The binder covered a largely helical surface of a DNA binding HTH domain-containing protein from Vibrionales. Leucines, methionines and threonines made up much of that surface, interspersed with basic side chains, a histidine and short stretches of loop.

Target sequence: MTTLMTREDVIQCVKQELELTGIAEMKHAKPDLSHLLPELKFTMIETVLLHTRGNQAKAARMLGINRGTLRKIYNQRGR

Starting minibinder, 94 residues: SVPGYMANAAEYLREAAEISGNPHVRRAYEELVLALSGDRPEQIRRIKKTFAAIARFFDEVEAAPEVSERNRIAVYILAGAVNNAKNAFLELKQ

The predicted pose of the binder on its target:
């Protein structure tokens, strides 16, 4: 193994990966944290839901996420 | 694969912890590293704890009146961590 990557190299690789996966919504605009953070929280909640047999309140409790916040996230997604 | 997704997630968590200096992100890294050597139930439990710790950092970022550049970058890096930990979790549940 050659030289360890610098922190900046890792960050650049992650930014490229995010852009390729479409998380960085527009190539000429940076994703707004106000949209990114709810999306990431939703991802973690949905992932845990398999363990709680779809009980959203239990999944939110396991992650320490307020039930009102969870309801807002799901309402914004039209579910 | 689970080992591959876990290793990727740990790498992202390590970098996010370093750039943010945040104790919640550091805790998430520690939980995921411990999962690397655990059995299936341990790995599932540790990933949930990892997600909970990440959520605490996101709460702090959302509450902050102004988000530092380092914390903004850390959130982007954590997107990589969440994606890889999600993939590991989904395979563990199969």
């Amino acid at each position: 193994m050659t030289t360890l990557m610098t922190r900046e190299d890792v960050i650049q690789c992650v930014k490229q990966e995010l852009e390729l996966t479409g998380i960085a919504e527009m190539k000429h605009a940076k994703p707004d944290l106000s949209h990114l953070l709810p999306e990431l929280k939703f991802t973690m909640i949905e992932t845990v839901l398999l363990h709680t047999r779809g009980n959203q309140a239990k999944a939110a409790r396991m992650l320490g996420i307020n039930r009102g916040t969870l309801r807002k996230i799901y309402n914004q997604r039209g579910r | 694969s689970v080992p591959g997704y876990m290793a990727n997630a740990a790498e992202y968590l390590r970098e996010a912890a370093e750039i943010s200096g945040n104790p919640h992100v550091r805790r998430a890294y520690e939980e995921l590293v411990l999962a690397l050597s655990g059995d299936r139930p341990e790995q599932i439990r540790r990933i949930k704890k990892t997600f909970a710790a990440i959520a605490r950092f996101f709460d702090e970022v959302e509450a902050a009146p102004e988000v530092s550049e380092r914390n903004r970058i850390a959130v982007y890096i954590l997107a990589g961590a969440v994606n890889n930990a999600k993939n590991a979790f989904l395979e563990l549940k199969q």

Every structure here was modelled, and every effect came from comparing predicted interfaces rather than from measurement. At the start, the binder's third and fourth helices lay along the target from L33 to H51 and reached target M62 to G64, while its first helix met the target between R7 and V14. Each candidate was made from the parent, the best design up to that point, and all mutations were in the binder.

## Candidate 1

Introduced into the parent, V75->Y and V82->L produced a large loss in predicted binding. Both valines sat on the fourth helix, V75 against target L33, L36 and L37, and V82 against target T43 and M44. The candidate could not be placed reliably, so its new contacts were unknown. A tyrosine may have been too bulky among the leucines, but neither mutation was tested alone.

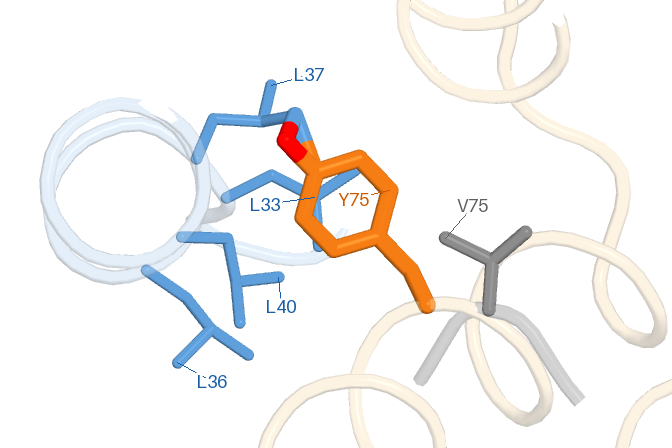
V75->Y beside target L33, L36, L37 and L40, with the old side chain gray, the new one orange and target residues blue. Dashes in these pictures mark polar contacts in a single prediction; the text goes by what most predictions agree on, which may be fewer bonds.

## Candidate 2

With F51->A and R56->A, the binder's modelled hold became far looser. On the parent's third helix, F51 rested on target M44 and T47, and R56 hydrogen-bonded to the backbone of target L63 and G64. No dependable complex emerged. Alanine could supply neither a broad nonpolar face nor side-chain hydrogen bonds, and either loss may have mattered.

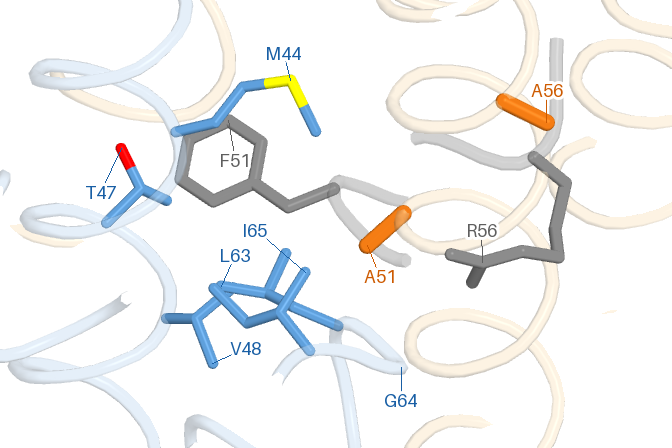
F51->A and R56->A with target M44, T47, L63 and G64.

## Candidate 3

The predicted effect of D59->L and R72->G was weaker binding. D59, on the third helix, had formed a salt bridge with target K41, and R72, on the fourth, had leaned on target L33. The new arrangement was uncertain. Leucine removed a complementary charge, while glycine removed a packing side chain and may have made its helix less stable.

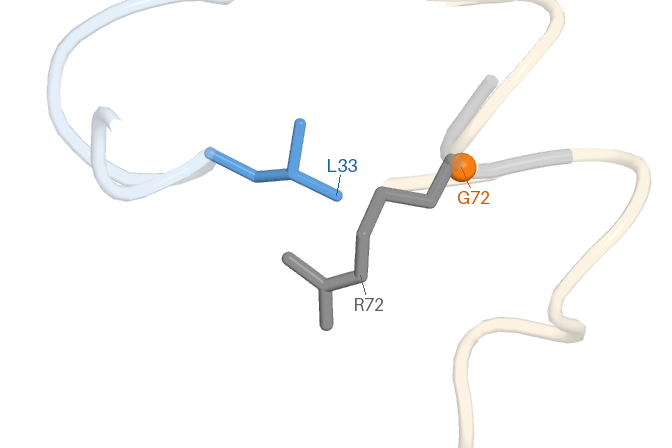
R72->G near target L33, with the candidate laid onto the parent's pose.

## Candidate 4

Adding E18->W and D59->I to the parent produced a loss in computed binding. E18, on the first helix, had paired with target R7, as D59 had with target K41. The candidate's position was again unresolved, but neither replacement could form a salt bridge. Both candidates lacking D59 fell behind, which suggested a role for its charge without isolating it.

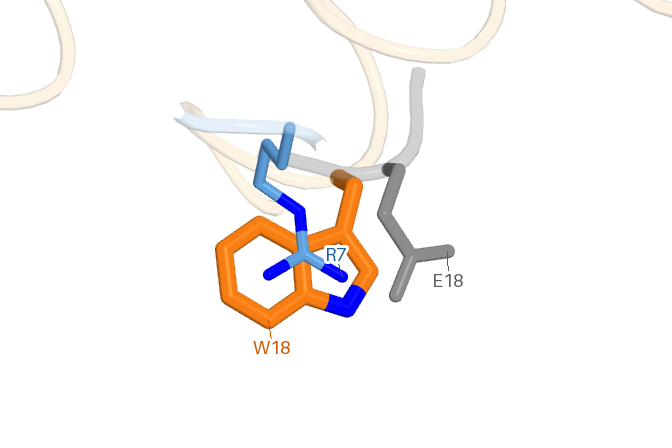
E18->W beside target R7.

## Candidate 5

After I19->T and A52->G, the predicted hold was neither tighter nor looser. On the first helix, I19 had lain against target R7 and I11, whereas threonine only grazed target K27. On the third, glycine kept little of alanine's contact with target L63. The binder shifted, and its Y76 reached target M26, perhaps offsetting the losses. The starting design remained the parent.

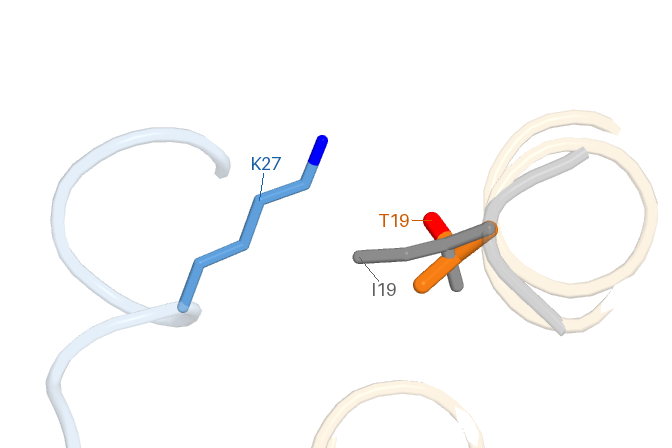
I19->T near target K27, with the old binder laid onto the new pose.

## Candidate 6

The expected effect of K48->S was much stronger binding. The third-helix lysine had touched target V48, H51 and M62 and hydrogen-bonded to the histidine; serine touched only M62. Around it, binder I44 gained contact with target H51, binder F51 with target V48, and binder L90 with target T47, although binder R56 lost its hydrogen bonds to the target backbone. The long, charged lysine had plausibly kept its nonpolar neighbors from settling in. This candidate became the parent.

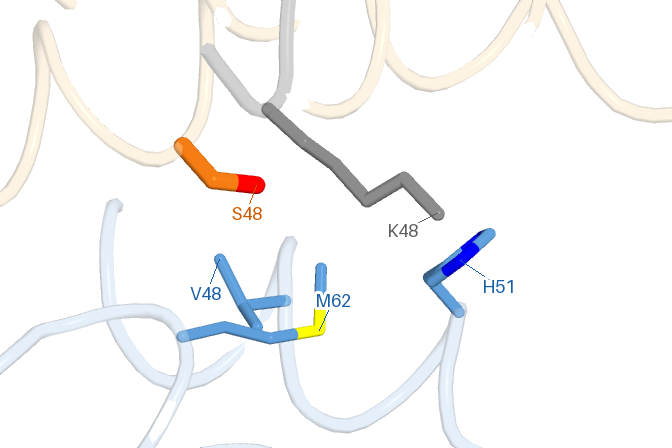
K48->S with target V48, H51 and M62.

## Candidate 7

Introduced together, A55->L and I73->R produced a large gain in predicted binding. On the third helix, A55 had scarcely reached target M44, whereas leucine fitted against target K41, M44 and L63, apparently filling spare room. On the fourth, I73 had brushed target L18, and arginine sat near the like charge of target R7. Binder N83 also gained a hydrogen bond to target E17. The leucine offered the readier chemical explanation, but the effects were not separated, and both mutations were carried forward.

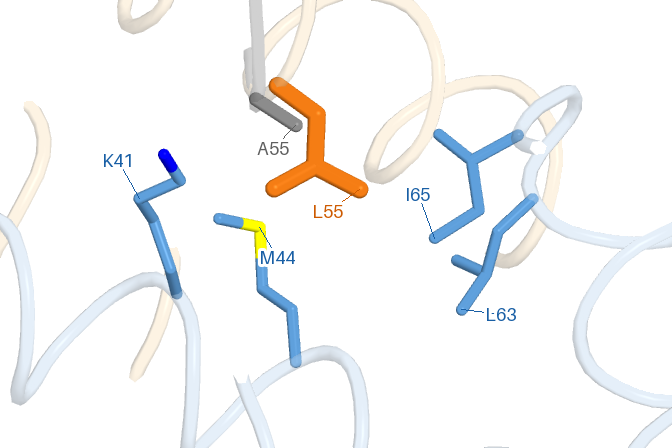
A55->L among target K41, M44, L63 and I65.

## Candidate 8

I54->M with V82->L left the modelled hold about the same. Methionine made less contact with target M44 than the third-helix isoleucine had, while leucine kept valine's contacts with target L40, T43 and M44. Neither was retained. The tolerance of L82 here cast suspicion on Y75 in the first candidate, though the parents differed.

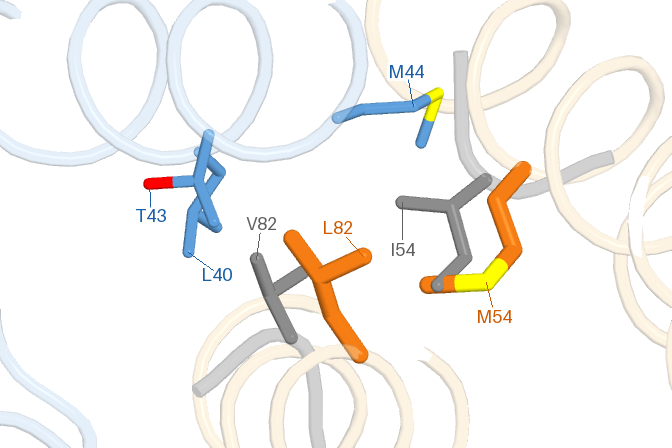
V82->L and I54->M with target L40, T43 and M44.

## Candidate 9

F51->I and A52->F were predicted to make binding much weaker. F51 had spanned target M44, T47, V48 and L63, and isoleucine reached only M44 and L63. Binder F52 extended beyond alanine's contact with target L63 to G64 and I65, but binder S48 lost target M62 and binder L55 lost target L63. A ring at position 52 seemed no substitute for one at 51, and may have crowded its neighbors.

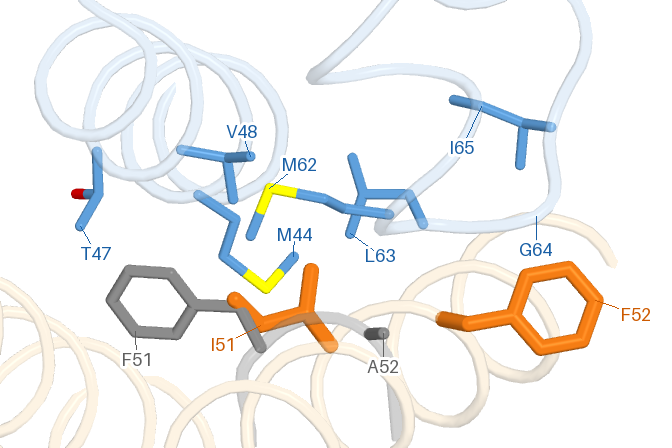
F51->I and A52->F with target M44, T47, V48 and M62 to I65.

## Candidate 10

Placed in the parent, F51->I and V82->N produced a large loss in computed binding. Isoleucine again gave up target T47 and V48. Asparagine lost target T43 and put a polar amide against target L40 and M44, where shedding water was probably costly. Every replacement of F51 had fared badly, though always alongside another mutation.

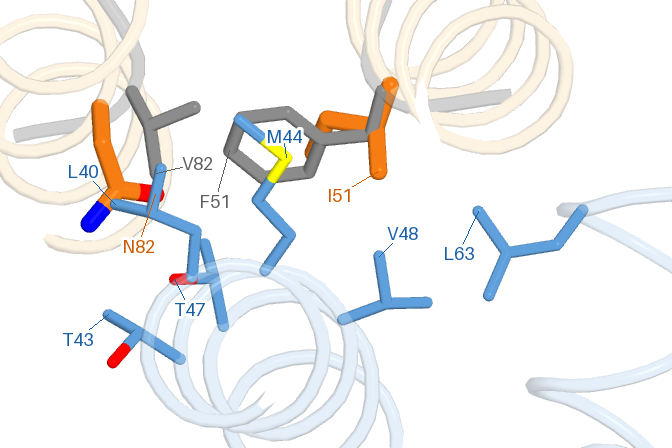
F51->I and V82->N with target L40, T43, M44, T47, V48 and L63.

## Candidate 11

With N83->R and F89->H, both on the fourth helix, the predicted hold was essentially unchanged. N83 had touched target E17 and T21 and hydrogen-bonded to E17, while arginine found no lasting partner. Histidine kept phenylalanine's contacts with target T47 and H51 but not V48. As the binder moved, its R56 regained a hydrogen bond to the backbone of target L63, possibly compensating. The parent was kept.

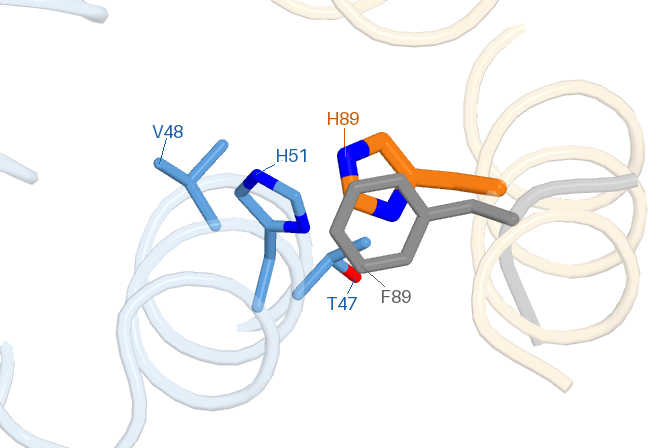
F89->H beside target T47, V48 and H51.

## Candidate 12

The expected effect of K86->L was weaker binding. Both side chains lay against target T43 and T47 from the fourth helix, so the local contacts did not explain the drop. The binder did shift, separating its F51 from target T47 and its Y12 from target V10 and C13. Branched leucine may have fitted this spot less well than flexible lysine.

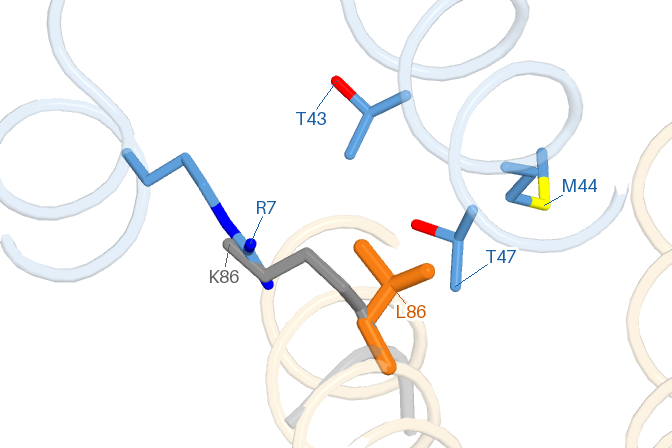
K86->L with target R7, T43, M44 and T47.

## Candidate 13

Introduced into the parent, K49->R and F89->L produced no net change in predicted binding. K49, on the third helix, had no consistent partner, and arginine only skimmed target M62. Leucine at 89 kept target T47 and V48 but lost H51. Contact with target T47 was gained by binder L90 and lost by binder F51, a seemingly even exchange. Neither mutation was adopted.

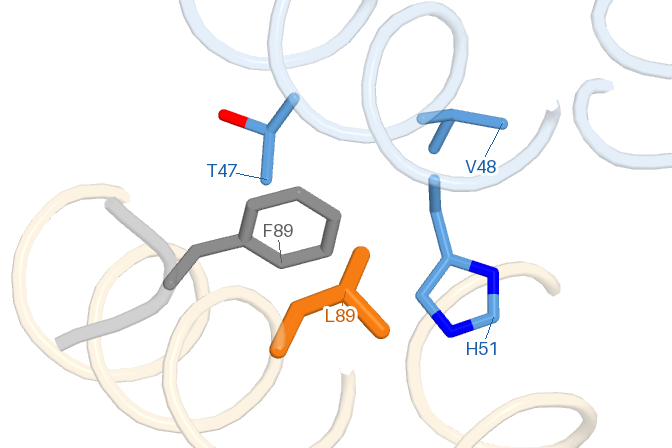
F89->L beside target T47, V48 and H51.

## Candidate 14

Y12->F with F89->L made the modelled hold neither tighter nor looser. On the first helix, Y12 had touched target V10, C13 and V14, and phenylalanine retained only V14. L89 behaved as before. The result suggested that neither the tyrosine hydroxyl nor a ring at 89 was essential, and the parent stood.

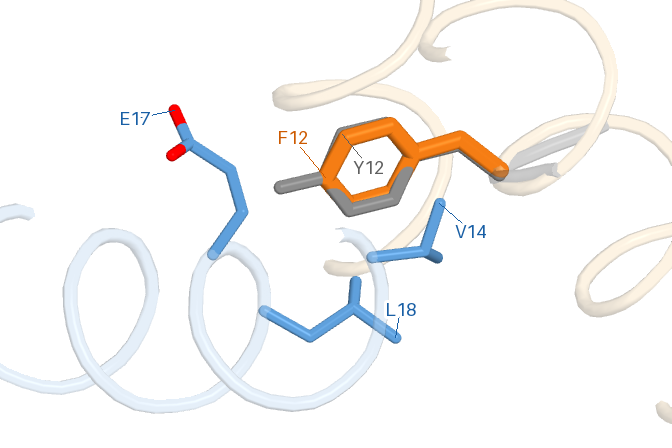
Y12->F near target V14, E17 and L18, with the old binder laid onto the new pose.

## Candidate 15

E62->D was predicted to make binding neither stronger nor weaker. The shorter acid on the third helix kept the salt bridge with target K41 but no longer touched target L37, which binder V61 now reached. With the charge preserved, length appeared to matter little. The parent kept E62.

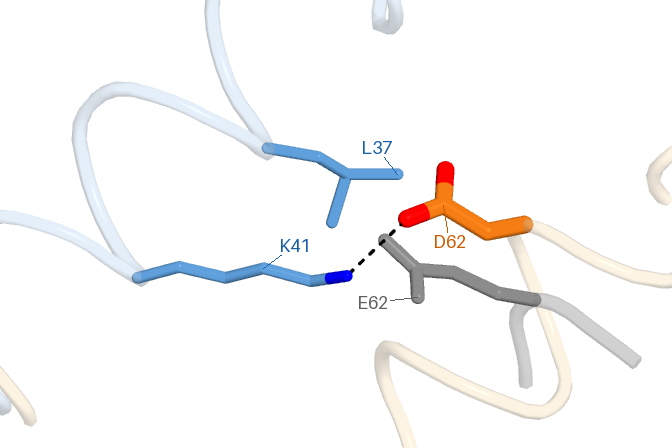
E62->D with target L37 and K41.

## Candidate 16

Adding A52->G and K93->S produced a gain in predicted binding. Near the end of the fourth helix, K93 had only brushed target L50 and H51, whereas serine sat against H51 and hydrogen-bonded to it. Glycine largely gave up target L63, and the binder shifted so that its L55 traded target L63 for I65. Smaller side chains may have let this end seat better. A52->G had earlier been part of a neutral pair, but that did not isolate the serine's share. Both mutations entered the new parent.

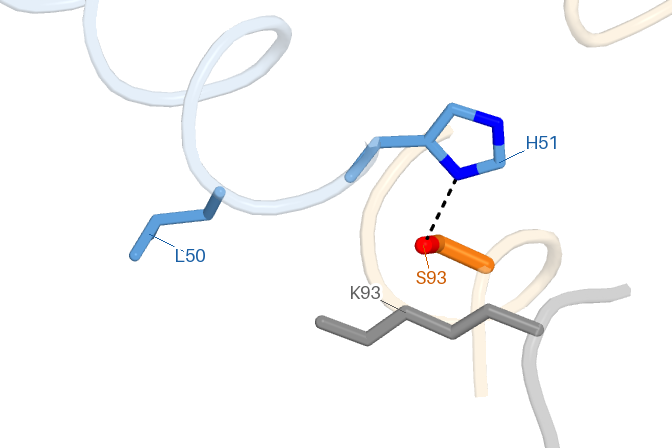
K93->S beside target L50 and H51.

## Candidate 17

With S37->Y and F58->L, the computed hold stayed about the same. Binder position 37, on the second helix, made no persistent target contact with either side chain. On the third helix, leucine kept phenylalanine's contacts with target L37, L40 and K41 but lost M44, and the binder shifted. A smaller nonpolar residue seemed adequate there, though neither mutation was kept.

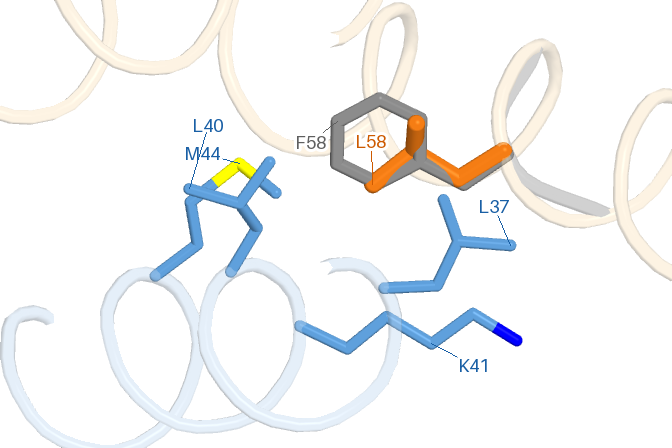
F58->L with target L37, L40, K41 and M44, with the old binder laid onto the new pose.

## The best design and what the predictions favored

Candidate 16 was the best overall, carrying K48->S, A52->G, A55->L, I73->R and K93->S. It ranked far above the start, with a confidently predicted interface.

Final sequence: SVPGYMANAAEYLREAAEISGNPHVRRAYEELVLALSGDRPEQIRRISKTFGAILRFFDEVEAAPEVSERNRRAVYILAGAVNNAKNAFLELSQ

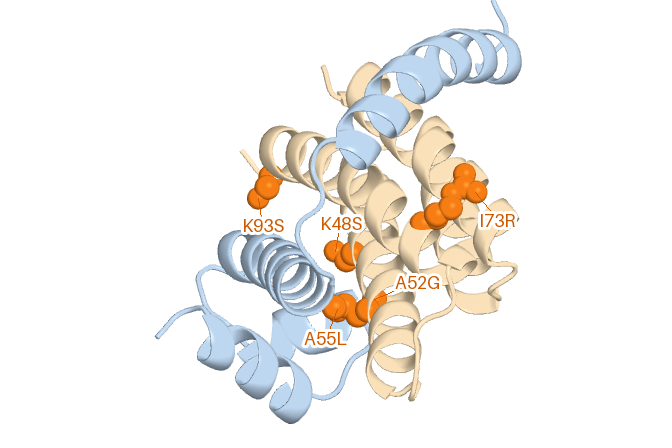
The whole final complex, with the target pale blue, the binder pale orange and side chains that differ from the start as orange spheres.

The predictions favored a nonpolar face on the binder's third and fourth helices, centered on target L40 and M44. Its core was an aromatic F51, a space-filling L55 and hydrophobic residues at 58 and 82, both of which tolerated leucine. Binder V75 and Y76 covered the region around target L33, while position 89, near target T47, accepted phenylalanine, leucine or histidine. The first helix made no steady contact in the final model.

Around that core, the favored designs had small serines at binder 48 and 93 in place of long lysines near target H51, kept K86, and faced target K41 with acids at 59 and 62, either acid serving at 62. The predictions argued against leucine at 86 and, on the less certain evidence of paired mutations, against shrinking F51, adding bulky rings at 52 or 75, making 82 polar or removing the charge at 59.